Interviewer: The target is a Corynebacterium protein annotated as "Transposase for insertion sequence element IS21-like C-terminal domain-containing protein", possibly just one domain of it.

Target sequence: MFGVRPAVRLPRNYYVTVDTNQYSVDPTFIDRLVTVRSTLDEIAVTGPHGEPAAVHPRHWGQHKVITDPAHTQTARAMRRDLATASERFQPDTAVDIADLSIYDHIA

Starting nanobody, numbered sequentially: QVQLVESGGGLVQAGGSLRLSCAASGFTFSILAIHWYRQAPGKEREWVAAIGSKIPLIHYADSVKGRFTISRDNAKNTVYLQMNSLKPEDTAVYYCNVVALLPGGSIYDYWGQGTQVTVSA

Folding the sequences together gives this model.
């Protein structure tokens, strides 16, 4: 497959498919429109205003998963930030604060 | 209350330099990346440069590579765009954009008001 495909919304797994092969995309583009361009040598993915979202060497095998480590690192940071926000909401954090007040015996 | 405040725009002769600033405040959630965009009269908004927040990857549009430098000062929560060797074609309103991860897992863009850059021949 060669050329430019119509823009598609990046799924939450942050991969695009070209000729049965999956290529990772910068996860900061999840749920946003991206455009995939294919040549003999390259798969390039851009955002709505030309933002670089991915660049990969083109692979001609079948059913391959091609991952840029930077995309995986970004996804891990996103998951950690979401988990940290959920932990701040936990009632046990308030109980731990009260436990610290137990050490404030009389004086 | 989220605020993005751009500054540093102005009028400059071709070949000159300007430094744009984008000061971010009031963010209580994760910042993933900061971008600069520009929009000239009668044209669509175009992307110029990006810097990642968690993974400090830097990217430039081909039209500005070698002339523009993006950087950040985490202590001041400020991103800069150093623009050298300016051309009349760089004339535009420059916008700061922050890509944020909201607590529910949605990704949302915040935009500044823009700062005018005018490059005279």
């Amino acid at each position: 497959m060669f050329g430019v495909r119509p823009a598609v919304r990046l799924p939450r797994n942050y991969y695009v498919t070209v000729d049965t092969n999956q290529y990772s995309v910068d996860p900061t583009f999840i749920d946003r429109l991206v455009t995939v361009r294919s040549t003999l040598d390259e798969i390039a993915v851009t955002g709505p205003h030309g933002e670089p979202a991915a660049v990969h060497p083109r692979h001609w095998g079948q059913h391959k998963v091609i991952t840029d480590p930077a995309h995986t690192q970004t996804a891990r940071a996103m998951r950690r930030d979401l988990a940290t926000a959920s932990e701040r909401f936990q009632p046990d954090t308030a109980v731990d604060i009260a436990d610290l007040s137990i050490y404030d015996h009389i004086a | 209350q989220v605020q993005l405040v751009e500054s540093g725009g102005g009028l400059v002769q071709a070949g000159g330099s300007l430094r744009l600033s984008c000061a971010a405040s009031g963010f209580t959630f994760s910042i993933l990346a900061i971008h600069w965009y520009r929009q000239a009269p009668g044209k669509e908004r175009e992307w110029v440069a990006a810097i990642g927040s968690k993974i400090p990857l830097i990217h430039y549009a081909d039209s500005v590579k070698g002339r523009f430098t993006i950087s950040r000062d985490n202590a001041k929560n400020t991103v800069y765009l150093q623009m050298n060797s300016l051309k009349p074609e760089d004339t535009a309103v420059y916008y700061c954009n922050v890509v944020a991860l909201l607590p529910g897992g949605s990704i949302y863009d915040y935009w500044g008001q823009g700062t005018q850059v005018t490059v005279s021949a």

Designer: All structures and binding effects here are computed predictions, not experimental measurements.

Interviewer: What happens with Leu32 to Met, in the binder's CDR1?

Designer: Predicted affinity is far lower. Leucine rests against target Thr28 and Met78, whereas the methionine design has no reliable pose. Both residues are hydrophobic, so leucine's shorter, branched shape may be what matters.

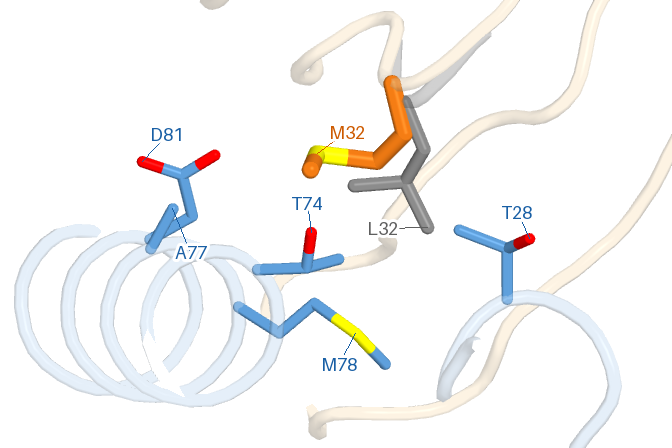
Leu32 to Met, overlaid on the earlier pose, with the old side chain gray, the new one orange and target Thr28, Thr74, Ala77, Met78 and Asp81 blue. Only one of the repeated predictions is pictured each time, with dashes for its possible hydrogen bonds; a bond that most other predictions lack is treated as absent in the text.

Interviewer: And Leu102 to Asn, in CDR3?

Designer: The predicted effect is negative. Either residue only grazes target Leu82, though binder Lys54 loses its contact with target Ala77. The local contacts offer no clear explanation.

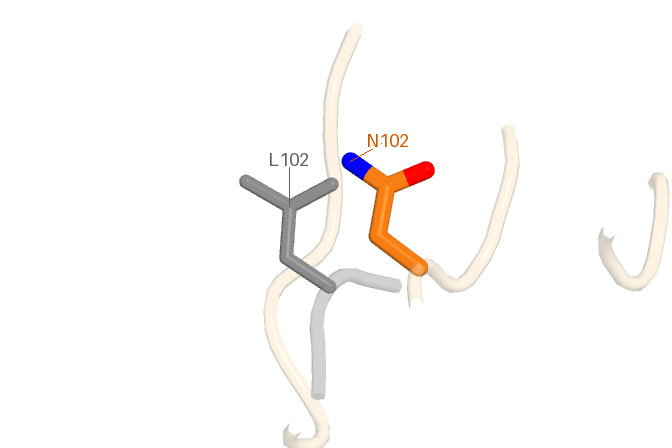
Leu102 to Asn, with no target residue close enough to draw.

Interviewer: What about Asp109 to Gln, also in CDR3?

Designer: This design is predicted to bind better and becomes the baseline. The pose shifts, and aspartate's salt bridge with target Arg32 gives way to a hydrogen bond plus packing against that arginine. Glutamine's extra reach may outweigh the lost charge pairing.

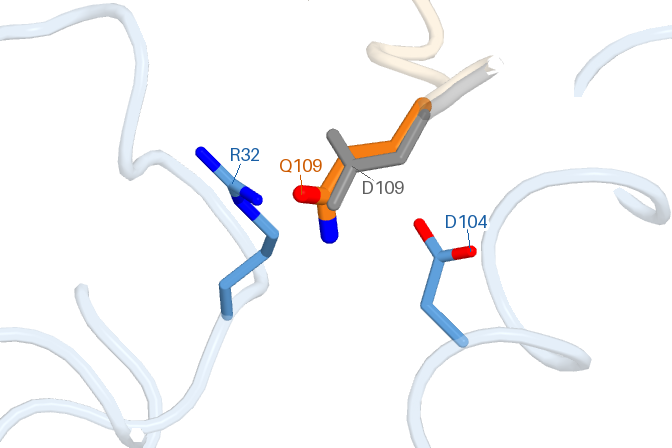
Asp109 to Gln near target Arg32 and Asp104, with the old binder overlaid on the new pose.

Interviewer: With Gln109 in place, how does Gly104 to Pro fare in CDR3?

Designer: Predicted affinity is lower. Glycine has no consistent target contact, while proline just brushes target Leu82 in a shifted pose. Its ring restricts the backbone, which may not suit this loop.

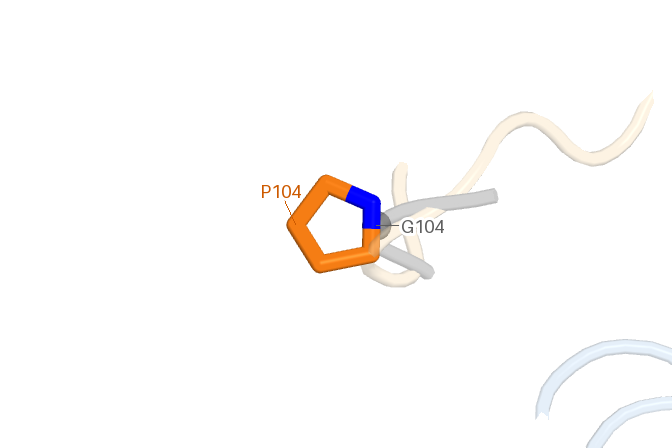
Gly104 to Pro, with the old binder overlaid on the new pose and no target residue close enough to draw.

Interviewer: What does Ile55 to Thr do in CDR2?

Designer: The predicted effect is strongly negative. Both side chains lie against target Gln73, so the contacts don't account for it. Threonine is smaller and more polar, and may cover that helix surface less well.

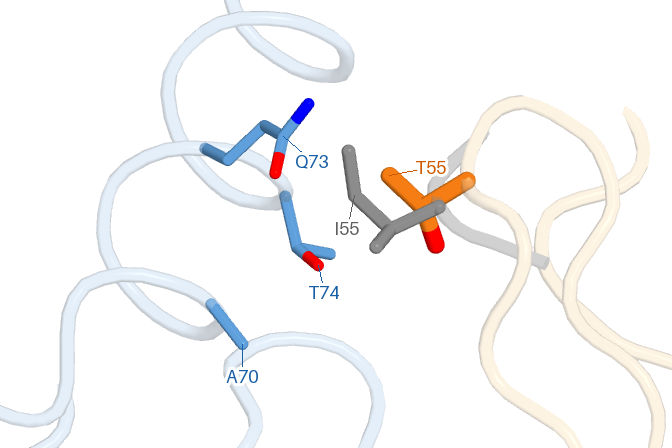
Ile55 to Thr beside target Ala70, Gln73 and Thr74.

Interviewer: And the same substitution in CDR3, Ile107 to Thr?

Designer: It is predicted to bind worse. Isoleucine packs against target Thr28 and Met78; threonine instead hydrogen-bonds to the backbone of target Ile30, and the pose moves. The new bond apparently cannot repay the lost hydrophobic packing.

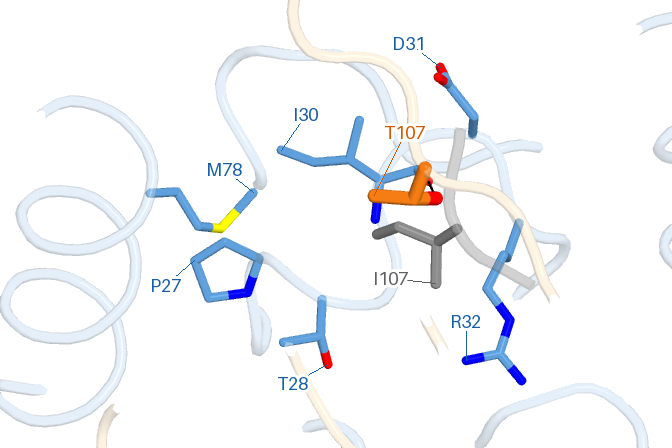
Ile107 to Thr among target Pro27, Thr28, Ile30, Asp31, Arg32 and Met78.

Interviewer: How about Gly105 to Leu, in the same loop?

Designer: The predicted effect is negative. Glycine only skims target Arg12 and Leu82. Leucine packs against both and against target Ile30, while binder Gly104 gains a backbone hydrogen bond to Arg12. Those gains don't explain the result; perhaps the loop needs glycine's flexibility here.

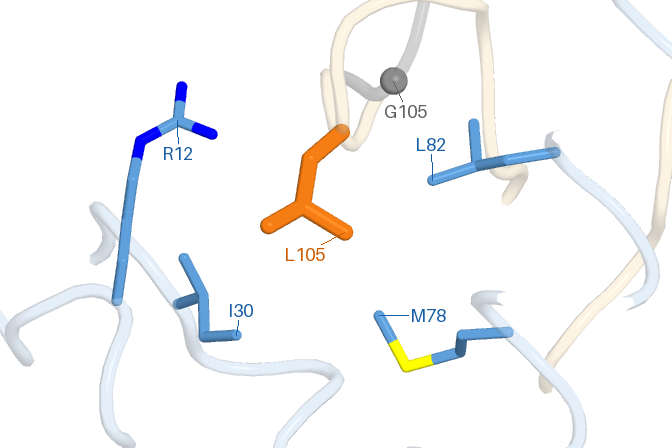
Gly105 to Leu with target Arg12, Ile30, Met78 and Leu82.

Interviewer: What comes of Gln109 to Ala?

Designer: Predicted affinity is lower. Glutamine's hydrogen bond and packing with target Arg32 dwindle to a faint touch, and binder framework residue Arg45 loses its backbone hydrogen bond to target His49. This suggests glutamine contributes something beyond removing aspartate's charge.

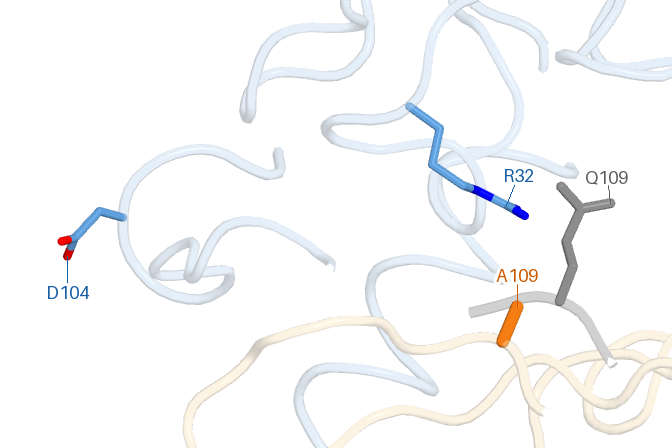
Gln109 to Ala near target Arg32 and Asp104.

Interviewer: Back in CDR1, what about Leu32 to Asp?

Designer: This design is predicted to bind much worse. As with methionine, no dependable pose emerges. Placing a charge where leucine meets target Thr28 and Met78 is probably costly, and the two substitutions together suggest that both shape and hydrophobicity count.

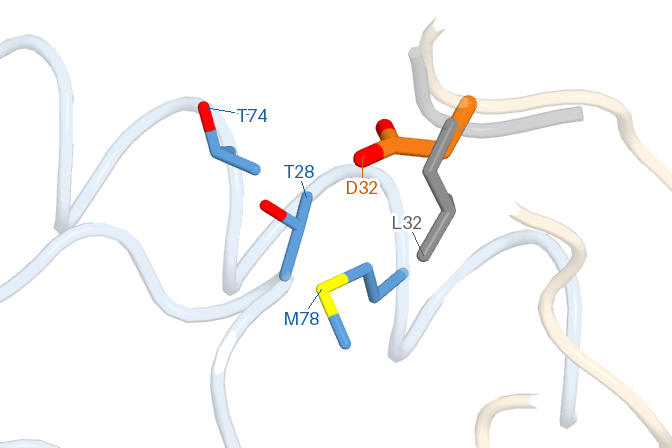
Leu32 to Asp, overlaid on the earlier pose, with target Thr28, Thr74 and Met78.

Interviewer: And Gly104 to Lys, in CDR3?

Designer: Predicted affinity is higher, making this the new baseline. Neither glycine nor lysine keeps a contact with the target, but the pose shifts and binder Phe29, in CDR1, now packs against target Asp81 and Ala85. The benefit looks indirect: lysine may favor a loop arrangement that proline does not.

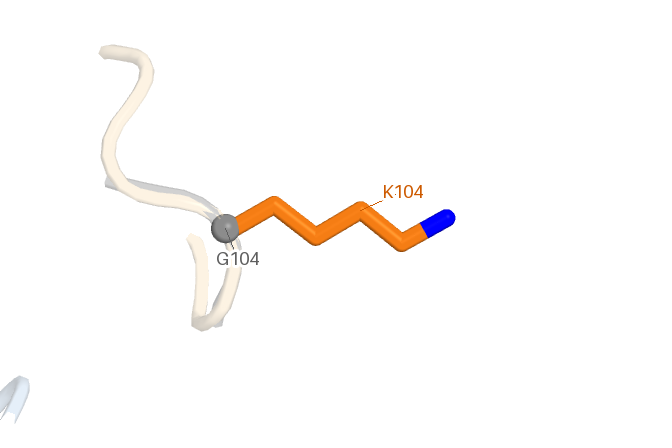
Gly104 to Lys, with the old binder overlaid on the new pose and no target residue close enough to draw.

Interviewer: Carrying Gln109 and Lys104, what does His59 to Asn do in CDR2?

Designer: The predicted effect is large and negative. Asparagine still meets target Pro52, as histidine does, but the pose changes. Binder Phe29 leaves target Asp81 and Ala85, and the baseline's backbone hydrogen bond from binder Gly105 to target Arg12 disappears. Histidine's ring against the proline may help orient the whole nanobody.

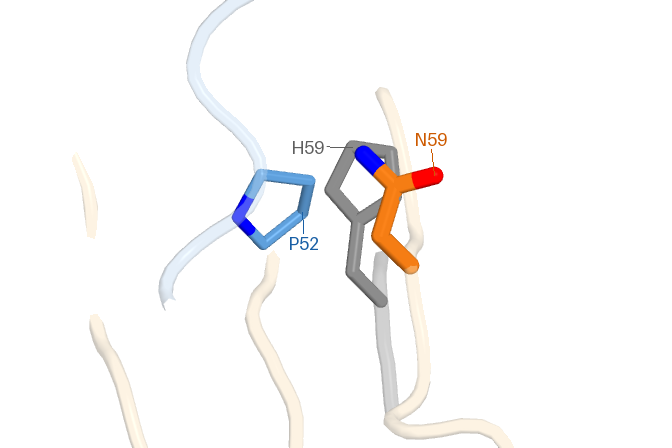
His59 to Asn beside target Pro52.

Interviewer: How does Leu102 to Gly fare?

Designer: It is predicted to bind worse. The marginal contact with target Leu82 remains, but in the altered pose binder Phe29 loses target Asp81 and Ala85, and binder Trp47 stops packing against target His49. Since asparagine is also unfavorable, leucine may support the shape of CDR3.

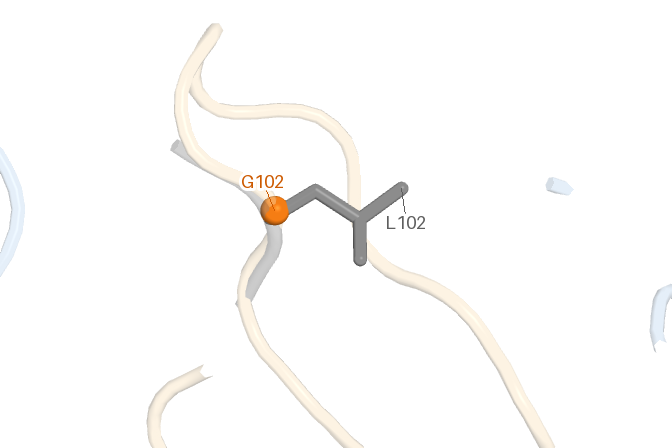
Leu102 to Gly, with the old binder overlaid on the new pose and no target residue close enough to draw.

Interviewer: What about Ile107 to Trp?

Designer: Predicted affinity is much lower. Isoleucine sits against target Thr28 in this baseline, while the tryptophan design has no trustworthy pose. The large ring may not fit. Taken with threonine, this points to a medium-sized hydrophobic side chain.

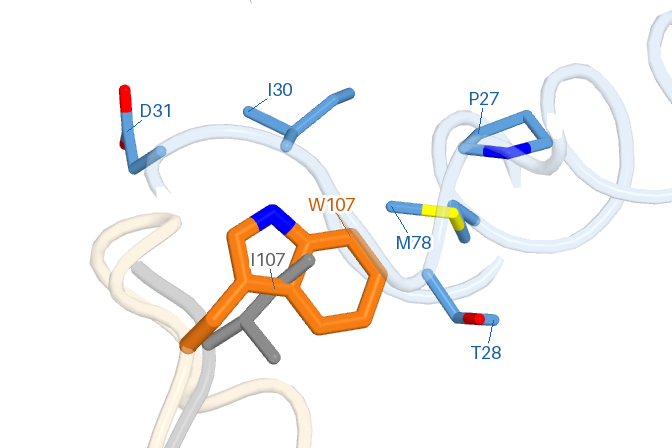
Ile107 to Trp, overlaid on the earlier pose, with target Pro27, Thr28, Ile30, Asp31 and Met78.

Interviewer: And Lys54 to Phe, in CDR2?

Designer: The predicted effect is negative. Lysine packs against target Ala77 and forms a salt bridge with target Asp81. Phenylalanine keeps Ala77 and adds target Met78, but cannot pair with the acid. The pose also shifts, taking binder Phe29 off target Asp81 and Ala85. Either loss could contribute.

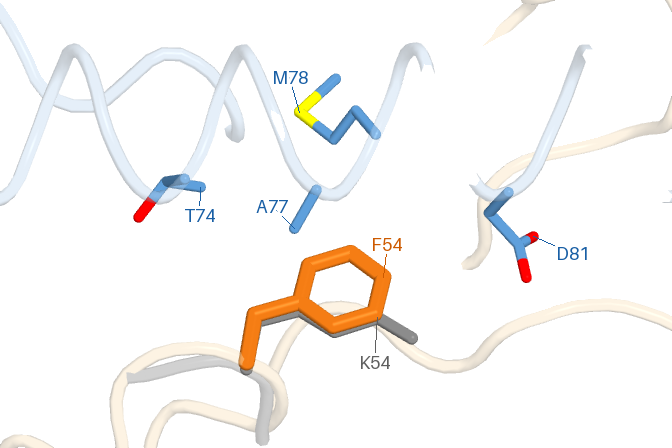
Lys54 to Phe with target Thr74, Ala77, Met78 and Asp81.

Interviewer: What happens with Leu57 to Gln, also in CDR2?

Designer: Predicted affinity is essentially unchanged, so the baseline keeps leucine. The pose moves, but both residues merely brush target Ala70. This position seems peripheral enough to accept a polar side chain.

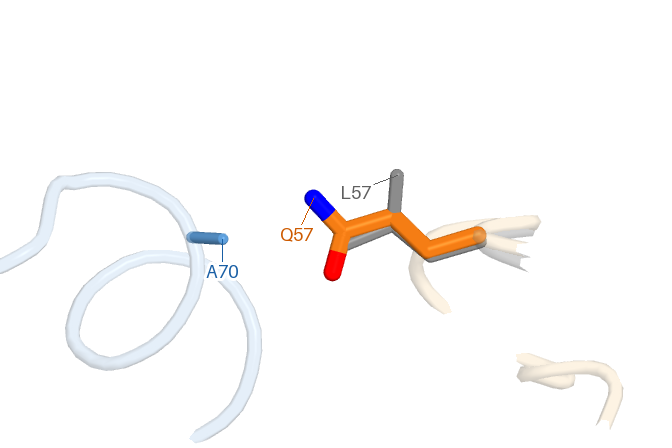
Leu57 to Gln near target Ala70.

Interviewer: And Lys54 to Arg?

Designer: This design is predicted to bind worse. Arginine preserves the packing against target Ala77 and the salt bridge with target Asp81, and binder Ile55 gains a contact with target Thr74. Yet the pose shifts, and binder Phe29 again loses target Asp81 and Ala85. Charge alone seems insufficient: both arginine and phenylalanine are bulkier than lysine and may disturb the nearby fit.

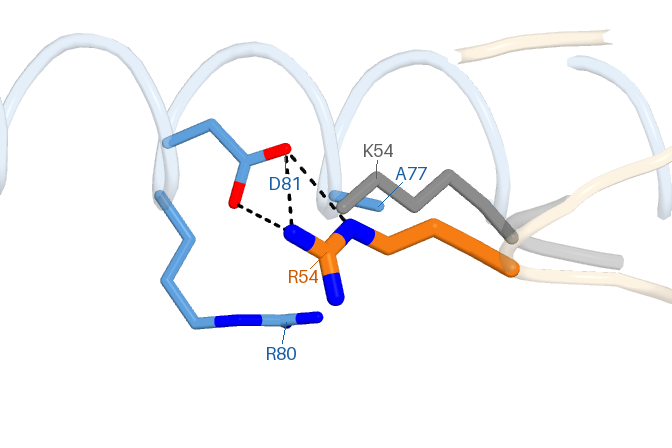
Lys54 to Arg with target Ala77, Arg80 and Asp81.

Interviewer: Which design is best overall?

Designer: The one combining Asp109 to Gln with Gly104 to Lys. It is predicted to bind better than the starting nanobody, with a confidently modelled interface.

Final sequence: QVQLVESGGGLVQAGGSLRLSCAASGFTFSILAIHWYRQAPGKEREWVAAIGSKIPLIHYADSVKGRFTISRDNAKNTVYLQMNSLKPEDTAVYYCNVVALLPKGSIYQYWGQGTQVTVSA

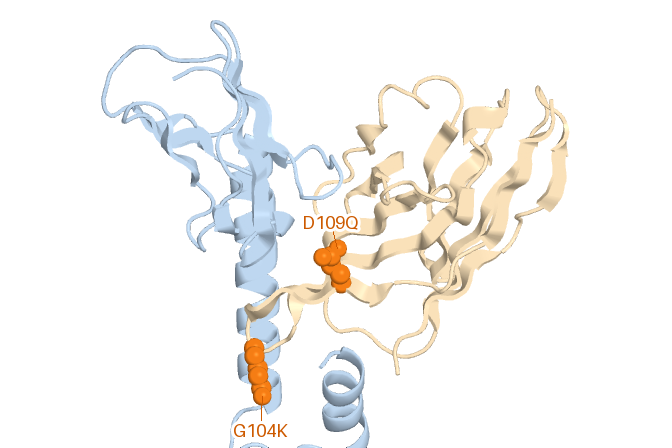
The final complex, with the target pale blue, the binder pale orange and the side chains that differ from the start as orange spheres.

Interviewer: So what does this target want from a binder?

Designer: The predictions favor well-fitted hydrophobic side chains around target Thr28 and Met78, supplied by binder Leu32, Ile107 and Leu101, the last also meeting target Leu82. Along the helix containing Met78, they favor binder Ile55 against target Gln73 and a slender, positive Lys54 paired with target Asp81. Binder Ser30 hydrogen-bonds to that aspartate, and binder Phe29 covers target Asp81, Leu82 and Ala85.

The target loop from His49 to Pro52 is held by binder His35, Tyr37, Arg45, Trp47 and His59. Of these, only position 59 is varied, and its ring is preferred over asparagine. Opposite target Arg32, the predictions favor a long, neutral hydrogen-bonding side chain, binder Gln109. Elsewhere in CDR3 they favor Leu102, Lys104 and Gly105, probably for loop shape, with the glycine's backbone bonding to target Arg12.

They disfavor polar replacements at binder positions 32, 55 and 107, oversized ones at 54 and 107, and proline at 104. Even conservative changes, such as Leu32 to Met, can be costly, and extra contacts alone do not ensure higher predicted affinity.